The target was a bacterial PqqD family protein, or possibly one domain of it. The site considered here joined a stretch of strand and loop to a neighbouring helical surface, and offered both charged and nonpolar side chains. The binder was an antibody Fv.

Target sequence: MAERTQPNKICRPREDLGIERIEDDLLILDKRNQKVHQLNTTASVIWANIIAGQETDGIVREIVETFDISPEVASQDVTRIVDEFCALGLLENPAEHSNH

Starting Fv: VH: EVQLVESGGGLIQPGGSLRLSCAASGLTLSDYSMHWVRQAPGKGLEWVSVLLKKGNARYADSVKGRFTISRNNSKNTLYLQMNSLRAEDTAIYYCARFSSSSLDSWGQGTLVTVSS VL: DIQMTQSPSSVSASVGDRVTITCRASQGIYKLLAWYQQKPGKAPQLLIYAASNLQSGVPPRFSGSGSGTDFTLTITSLQPEDFASYYCQQDLSPLRLTFGGGTKVEIK

Heavy- and light-chain residues carry the prefixes H: and L:, target residues have none, and numbering is sequential along each chain. All structures and binding changes were predicted by computer, not measured in the laboratory.

In the starting model, the heavy chain made largely polar contacts: H:S33 with D24, H:K53 with E23, and H:R58 with E62, E65 and T66. The light chain packed against I19, V45, I51 and A52, and both chains met R21. Each candidate was built from the best design so far, called the parent sequence.

## Candidate 1: H:D31S

Against the parent sequence, H:D31S tied on predicted affinity and was not kept. The CDR-H1 aspartate had only grazed E23, and serine made no steady contact. The charge was probably too peripheral to matter.

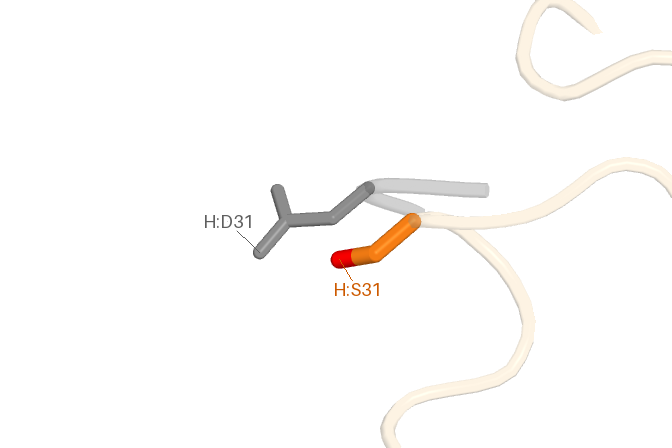
H:D31S is shown with no target residue near enough to draw; close-ups colour the old side chain gray, the new one orange and target residues blue. Throughout, dashed lines are the polar contacts of just the one model drawn; a bond that most other predictions lack is treated as absent in the text.

## Candidate 2: L:R96Y

L:R96Y improved predicted binding and entered the parent sequence. Neither residue at this CDR-L3 position made steady target contact. Elsewhere, the H:K53 backbone gained a hydrogen bond to D24, while H:F98 lost its packing on E23 and L:D91 its salt bridge with R21. These shifts did not readily explain the gain.

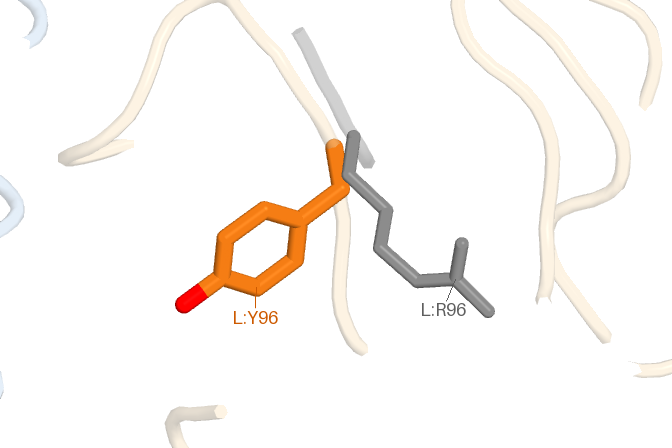
L:R96Y is shown with no target residue close enough to draw.

## Candidate 3: L:P94I

The L:P94I variant was predicted to bind more tightly than the parent sequence and replaced it. In CDR-L3, proline had packed against D24 and V45, whereas isoleucine kept only D24, and the new H:K53 hydrogen bond disappeared. Removing the proline ring may have relaxed the loop, but the contacts themselves offered no explanation.

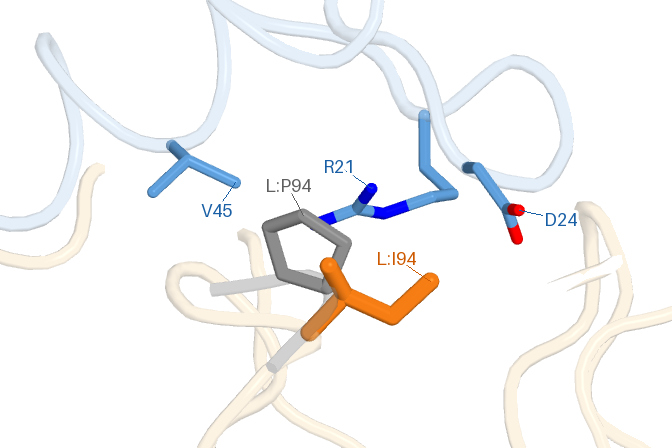
L:P94I is shown with R21, D24 and V45.

## Candidate 4: H:D31S

With H:D31S on the updated parent sequence, predicted affinity held steady, and the mutation was again set aside. Aspartate and serine both just brushed E23, consistent with a position at the rim of the interface.

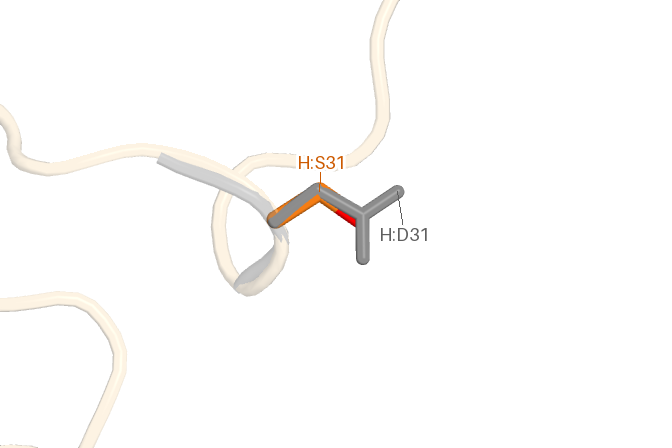
H:D31S is shown without target residues, none being close enough.

## Candidate 5: H:L52M

H:L52M matched the parent sequence on computed affinity and was dropped. Like the CDR-H2 leucine before it, methionine made only glancing contact with D24, T41 and T66. The more flexible side chain found no additional packing.

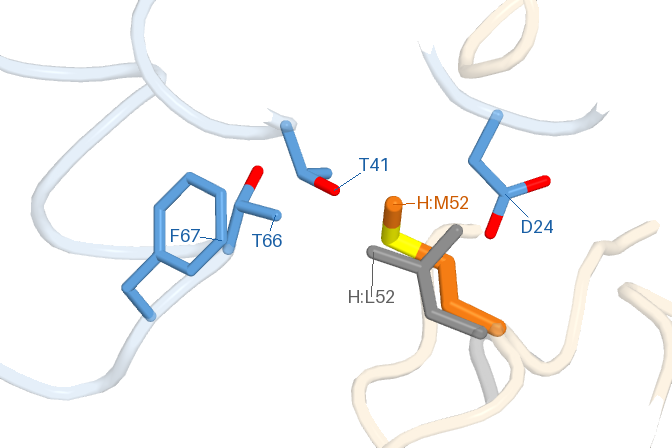
H:L52M is shown with D24, T41, T66 and F67.

## Candidate 6: L:Y30W

L:Y30W did essentially nothing to predicted binding, so tyrosine stayed. This CDR-L1 residue had hydrogen-bonded to the R14 backbone and packed against L17, I19 and I51. Tryptophan bonded to the L17 backbone instead and covered P13, G18, I19, W47 and I51. L:Q27 gained contact with I51, while L:L32 lost I19. Either aromatic residue apparently suited this patch, since each combined a broad ring with a hydrogen-bond donor.

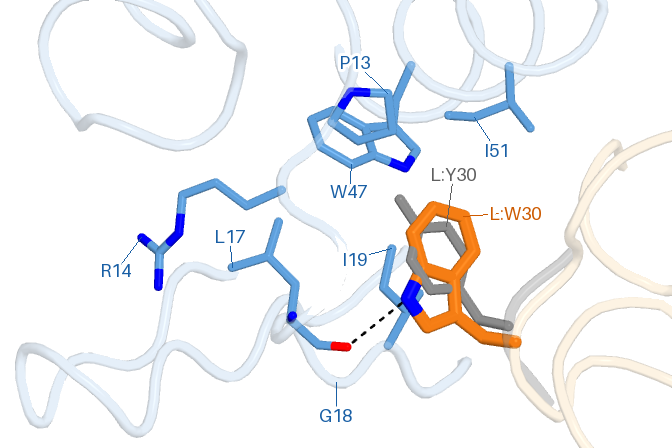
L:Y30W is shown with P13, R14, L17, G18, I19, W47 and I51.

## Candidate 7: H:D31S/H:K54W

The H:D31S/H:K54W variant was predicted to bind far less tightly than the parent sequence and was rejected. H:S31 made no steady contact. In CDR-H2, tryptophan packed against T41 and F67, where lysine had had no steady partner, and L:I94 reached S44. However, H:R58 stopped packing on T66, and the hydrogen bonds from H:S100 to the E23 backbone and from L:Y30 to the R14 backbone were lost. Since H:D31S alone had been neutral, the bulky tryptophan was the likelier cause, perhaps by shifting how the Fv sat.

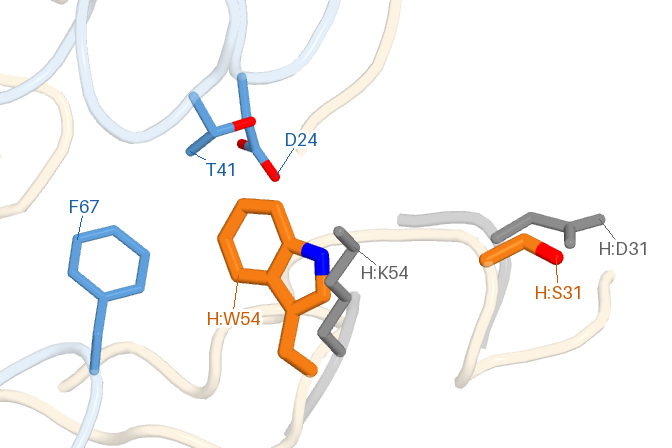
H:K54W/H:D31S is shown with D24, T41 and F67.

## Candidate 8: L:I94R/L:L95M

With L:I94R/L:L95M, predicted affinity fell sharply, and the parent sequence stood. Arginine kept the packing on D24, added a salt bridge to it and hydrogen-bonded to the E23 backbone, but it also placed positive charge beside R21. Methionine retained leucine's contacts with V45 and T66 but not E62. The H:S100 and L:Y30 hydrogen bonds were again lost. Repulsion from R21 may have outweighed the salt bridge, although neither mutation was tested alone.

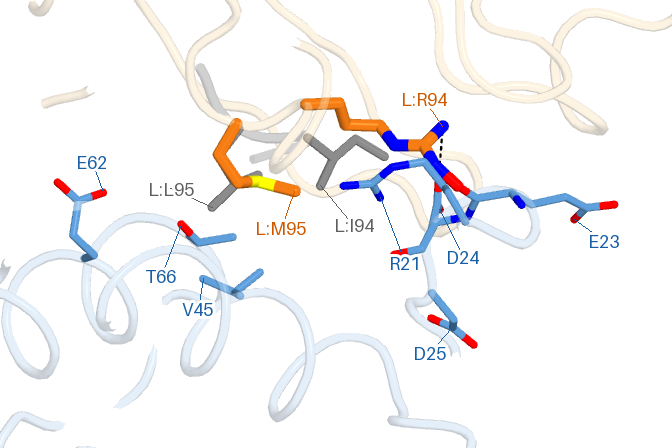
L:I94R/L:L95M is shown with R21, E23, D24, D25, V45, E62 and T66.

## Candidate 9: L:K31S/L:L92I

L:K31S/L:L92I beat the parent sequence on predicted affinity, and both mutations were carried forward. Neither lysine nor serine at L:31, in CDR-L1, made steady contact. In CDR-L3, isoleucine preserved leucine's backbone hydrogen bond to R21 and its packing on I51, but gave up A48. L:Y30 gained contact with E15. A subtle resettling of the loops was plausible, but the gain could not be assigned to either mutation.

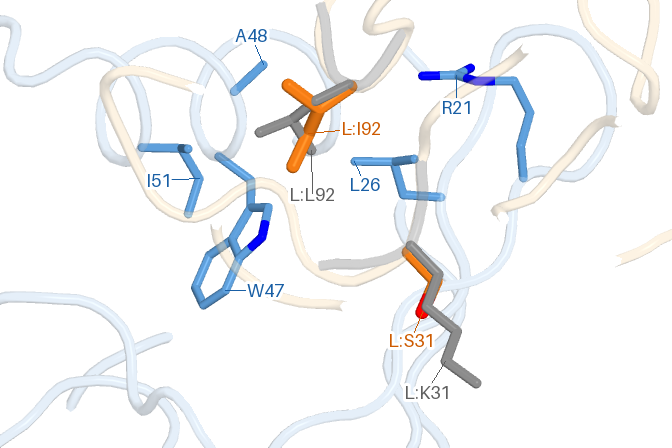
L:L92I/L:K31S is shown with R21, L26, W47, A48 and I51.

## Candidate 10: L:Y30I/L:Y96G

L:Y30I/L:Y96G greatly reduced predicted binding and was discarded. Isoleucine kept only I19, losing the R14 hydrogen bond and the packing on E15, L17 and I51. In the current parent sequence, L:Y96 packed against and hydrogen-bonded to E62, which glycine could not do. The H:S100 hydrogen bond and the contact between L:L32 and E20 also disappeared. Removing both rings probably cost surface coverage as well as polar anchoring, in unknown shares.

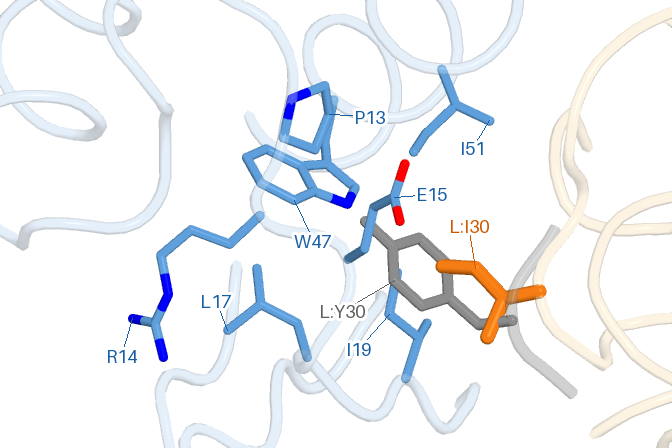
L:Y30I is shown with P13, R14, E15, L17, I19, W47 and I51.

## Candidate 11: H:F98W

The H:F98W variant was expected to bind less tightly than the parent sequence and was not kept. Like phenylalanine, tryptophan packed against R21 from CDR-H3. It also hydrogen-bonded to the E23 backbone, but H:S100 lost its own bond there. The larger ring seemingly displaced an existing interaction with a less favourable one.

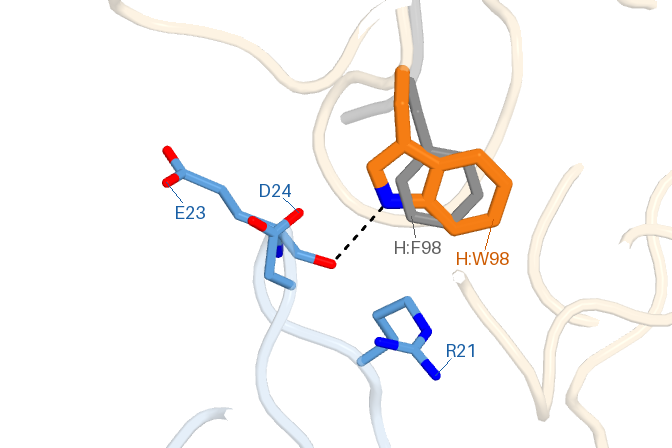
H:F98W is shown with R21, E23 and D24.

## Candidate 12: L:L95V

With L:L95V, computed affinity stayed about level, and leucine was retained. The shorter valine reached V45 but no longer E62 or T66. Framework residue H:K64 gained a salt bridge with E65, while L:L32 lost E20. Packing on V45 may have been sufficient here, or the salt bridge may have compensated.

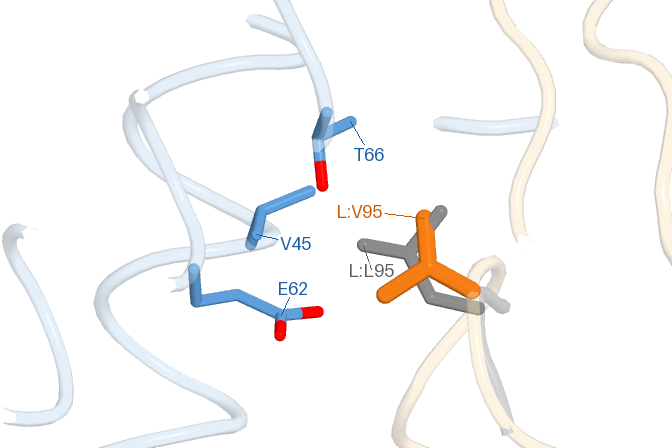
L:L95V is shown with V45, E62 and T66.

## Candidate 13: H:F98I/L:I92F

H:F98I/L:I92F lost to the parent sequence on predicted affinity and was rejected. H:I98 scarcely reached R21. L:F92 added W47 and A48 to the packing on I51 but lost the backbone hydrogen bond to R21. Although L:L32 and L:I94 picked up contact with R21, the H:S100 hydrogen bond broke, framework residue L:I2 left A52, and L:Y30 left E15. The new packing apparently did not repay these losses, for which either mutation could have been responsible.

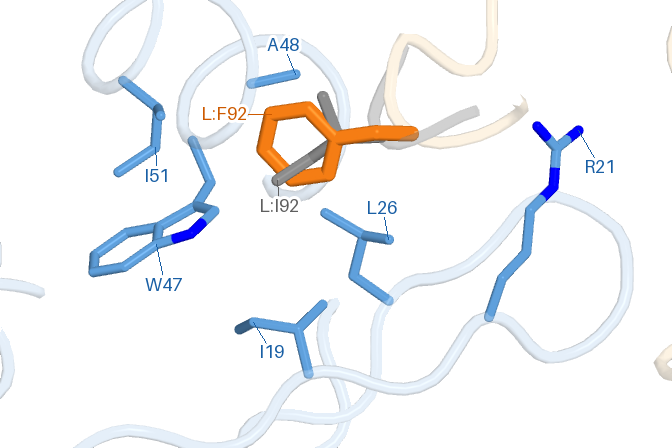
L:I92F is shown with I19, R21, L26, W47, A48 and I51.

## Candidate 14: L:I92L/L:L95M

L:I92L/L:L95M weakened predicted binding, leaving the parent sequence unchanged. Leucine regained A48 while keeping the R21 and I51 contacts, and methionine again held V45 and T66 without E62. L:I94 gained packing on R21, but H:R58 lost its hydrogen bond to T66. The result fitted a preference for isoleucine at L:92, a penalty for methionine at L:95, or both.

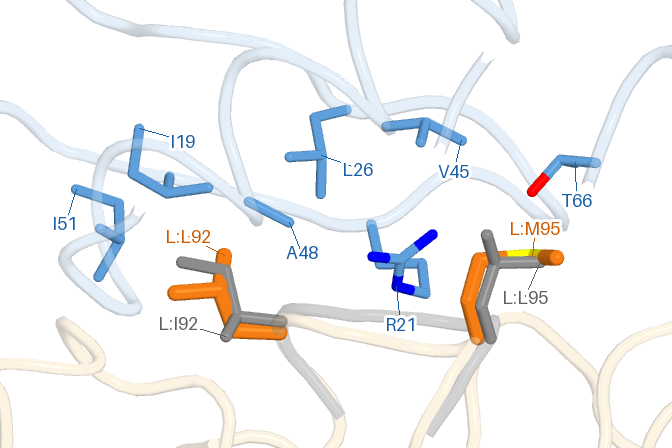
L:I92L/L:L95M is shown with I19, R21, L26, V45, A48, I51 and T66.

## Candidate 15: H:F98L

The H:F98L variant was predicted to bind about as tightly as the parent sequence and was not adopted. Leucine still packed against R21, suggesting that an aromatic ring was unnecessary. R21 lost its hydrogen bond with the L:I92 backbone but gained one with the H:S99 backbone, along with a salt bridge to L:D91. These exchanges may have balanced out.

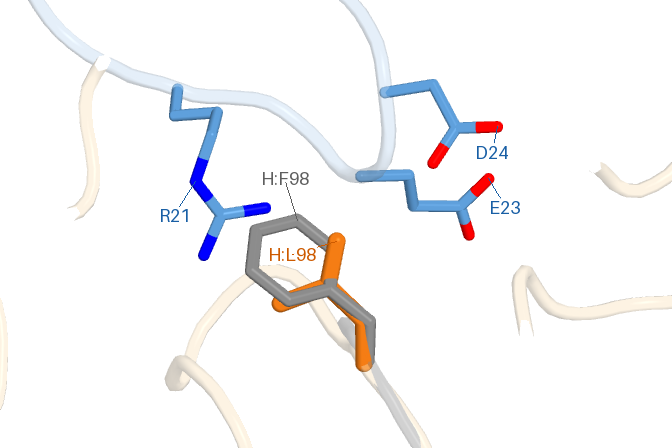
H:F98L is shown with R21, E23 and D24.

## The resulting design

Candidate 9 was the best design overall, carrying L:K31S/L:L92I/L:P94I/L:R96Y with an unchanged heavy chain. Its interface was modelled with confidence, and its predicted binding was far better than that of the starting Fv.

Final Fv: VH: EVQLVESGGGLIQPGGSLRLSCAASGLTLSDYSMHWVRQAPGKGLEWVSVLLKKGNARYADSVKGRFTISRNNSKNTLYLQMNSLRAEDTAIYYCARFSSSSLDSWGQGTLVTVSS VL: DIQMTQSPSSVSASVGDRVTITCRASQGIYSLLAWYQQKPGKAPQLLIYAASNLQSGVPPRFSGSGSGTDFTLTITSLQPEDFASYYCQQDISILYLTFGGGTKVEIK

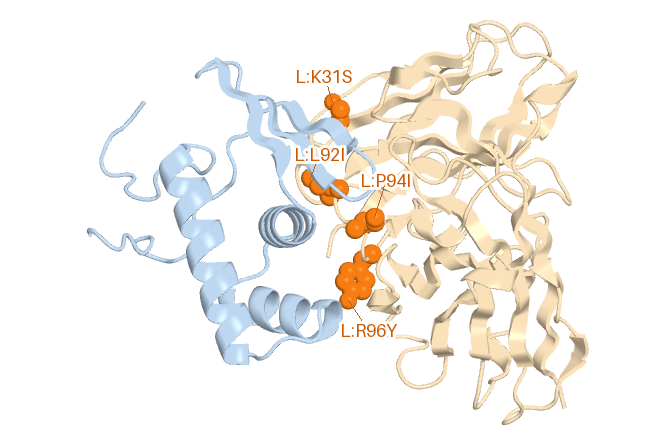
The final complex is shown with the target in pale blue, the binder in pale orange and the mutated side chains as orange spheres.

## What the target favoured

The predictions favoured nonpolar packing framed by polar anchors. The patch around I19 and I51 suited an aromatic hydrogen-bond donor at L:30, either tyrosine or tryptophan. R21 was met by the backbones of L:D91 and L:I92 and by a medium-sized hydrophobic residue at H:98, where phenylalanine and leucine served equally. In CDR-L3, the preferred arrangement placed isoleucine at L:92 against I51, isoleucine at L:94 beside D24, leucine or valine at L:95 against V45, and tyrosine at L:96 beside E62.

The acidic residues had complementary partners, never themselves mutated: H:K53 for E23, H:S33 for D24, and H:R58 for E62 and E65. The hydrogen bond from H:S100 to the E23 backbone appeared worth protecting, since every candidate that lost it had weaker predicted binding. H:31 and H:52 were indifferent to the mutations tried.

The predictions disfavoured tryptophan at H:98 and probably at H:54, as well as the loss of both light-chain tyrosines at L:30 and L:96. Arginine at L:94, phenylalanine at L:92 and methionine at L:95 were also suspect, though tested only in pairs. New contacts were a poor guide whenever they came at the expense of established ones.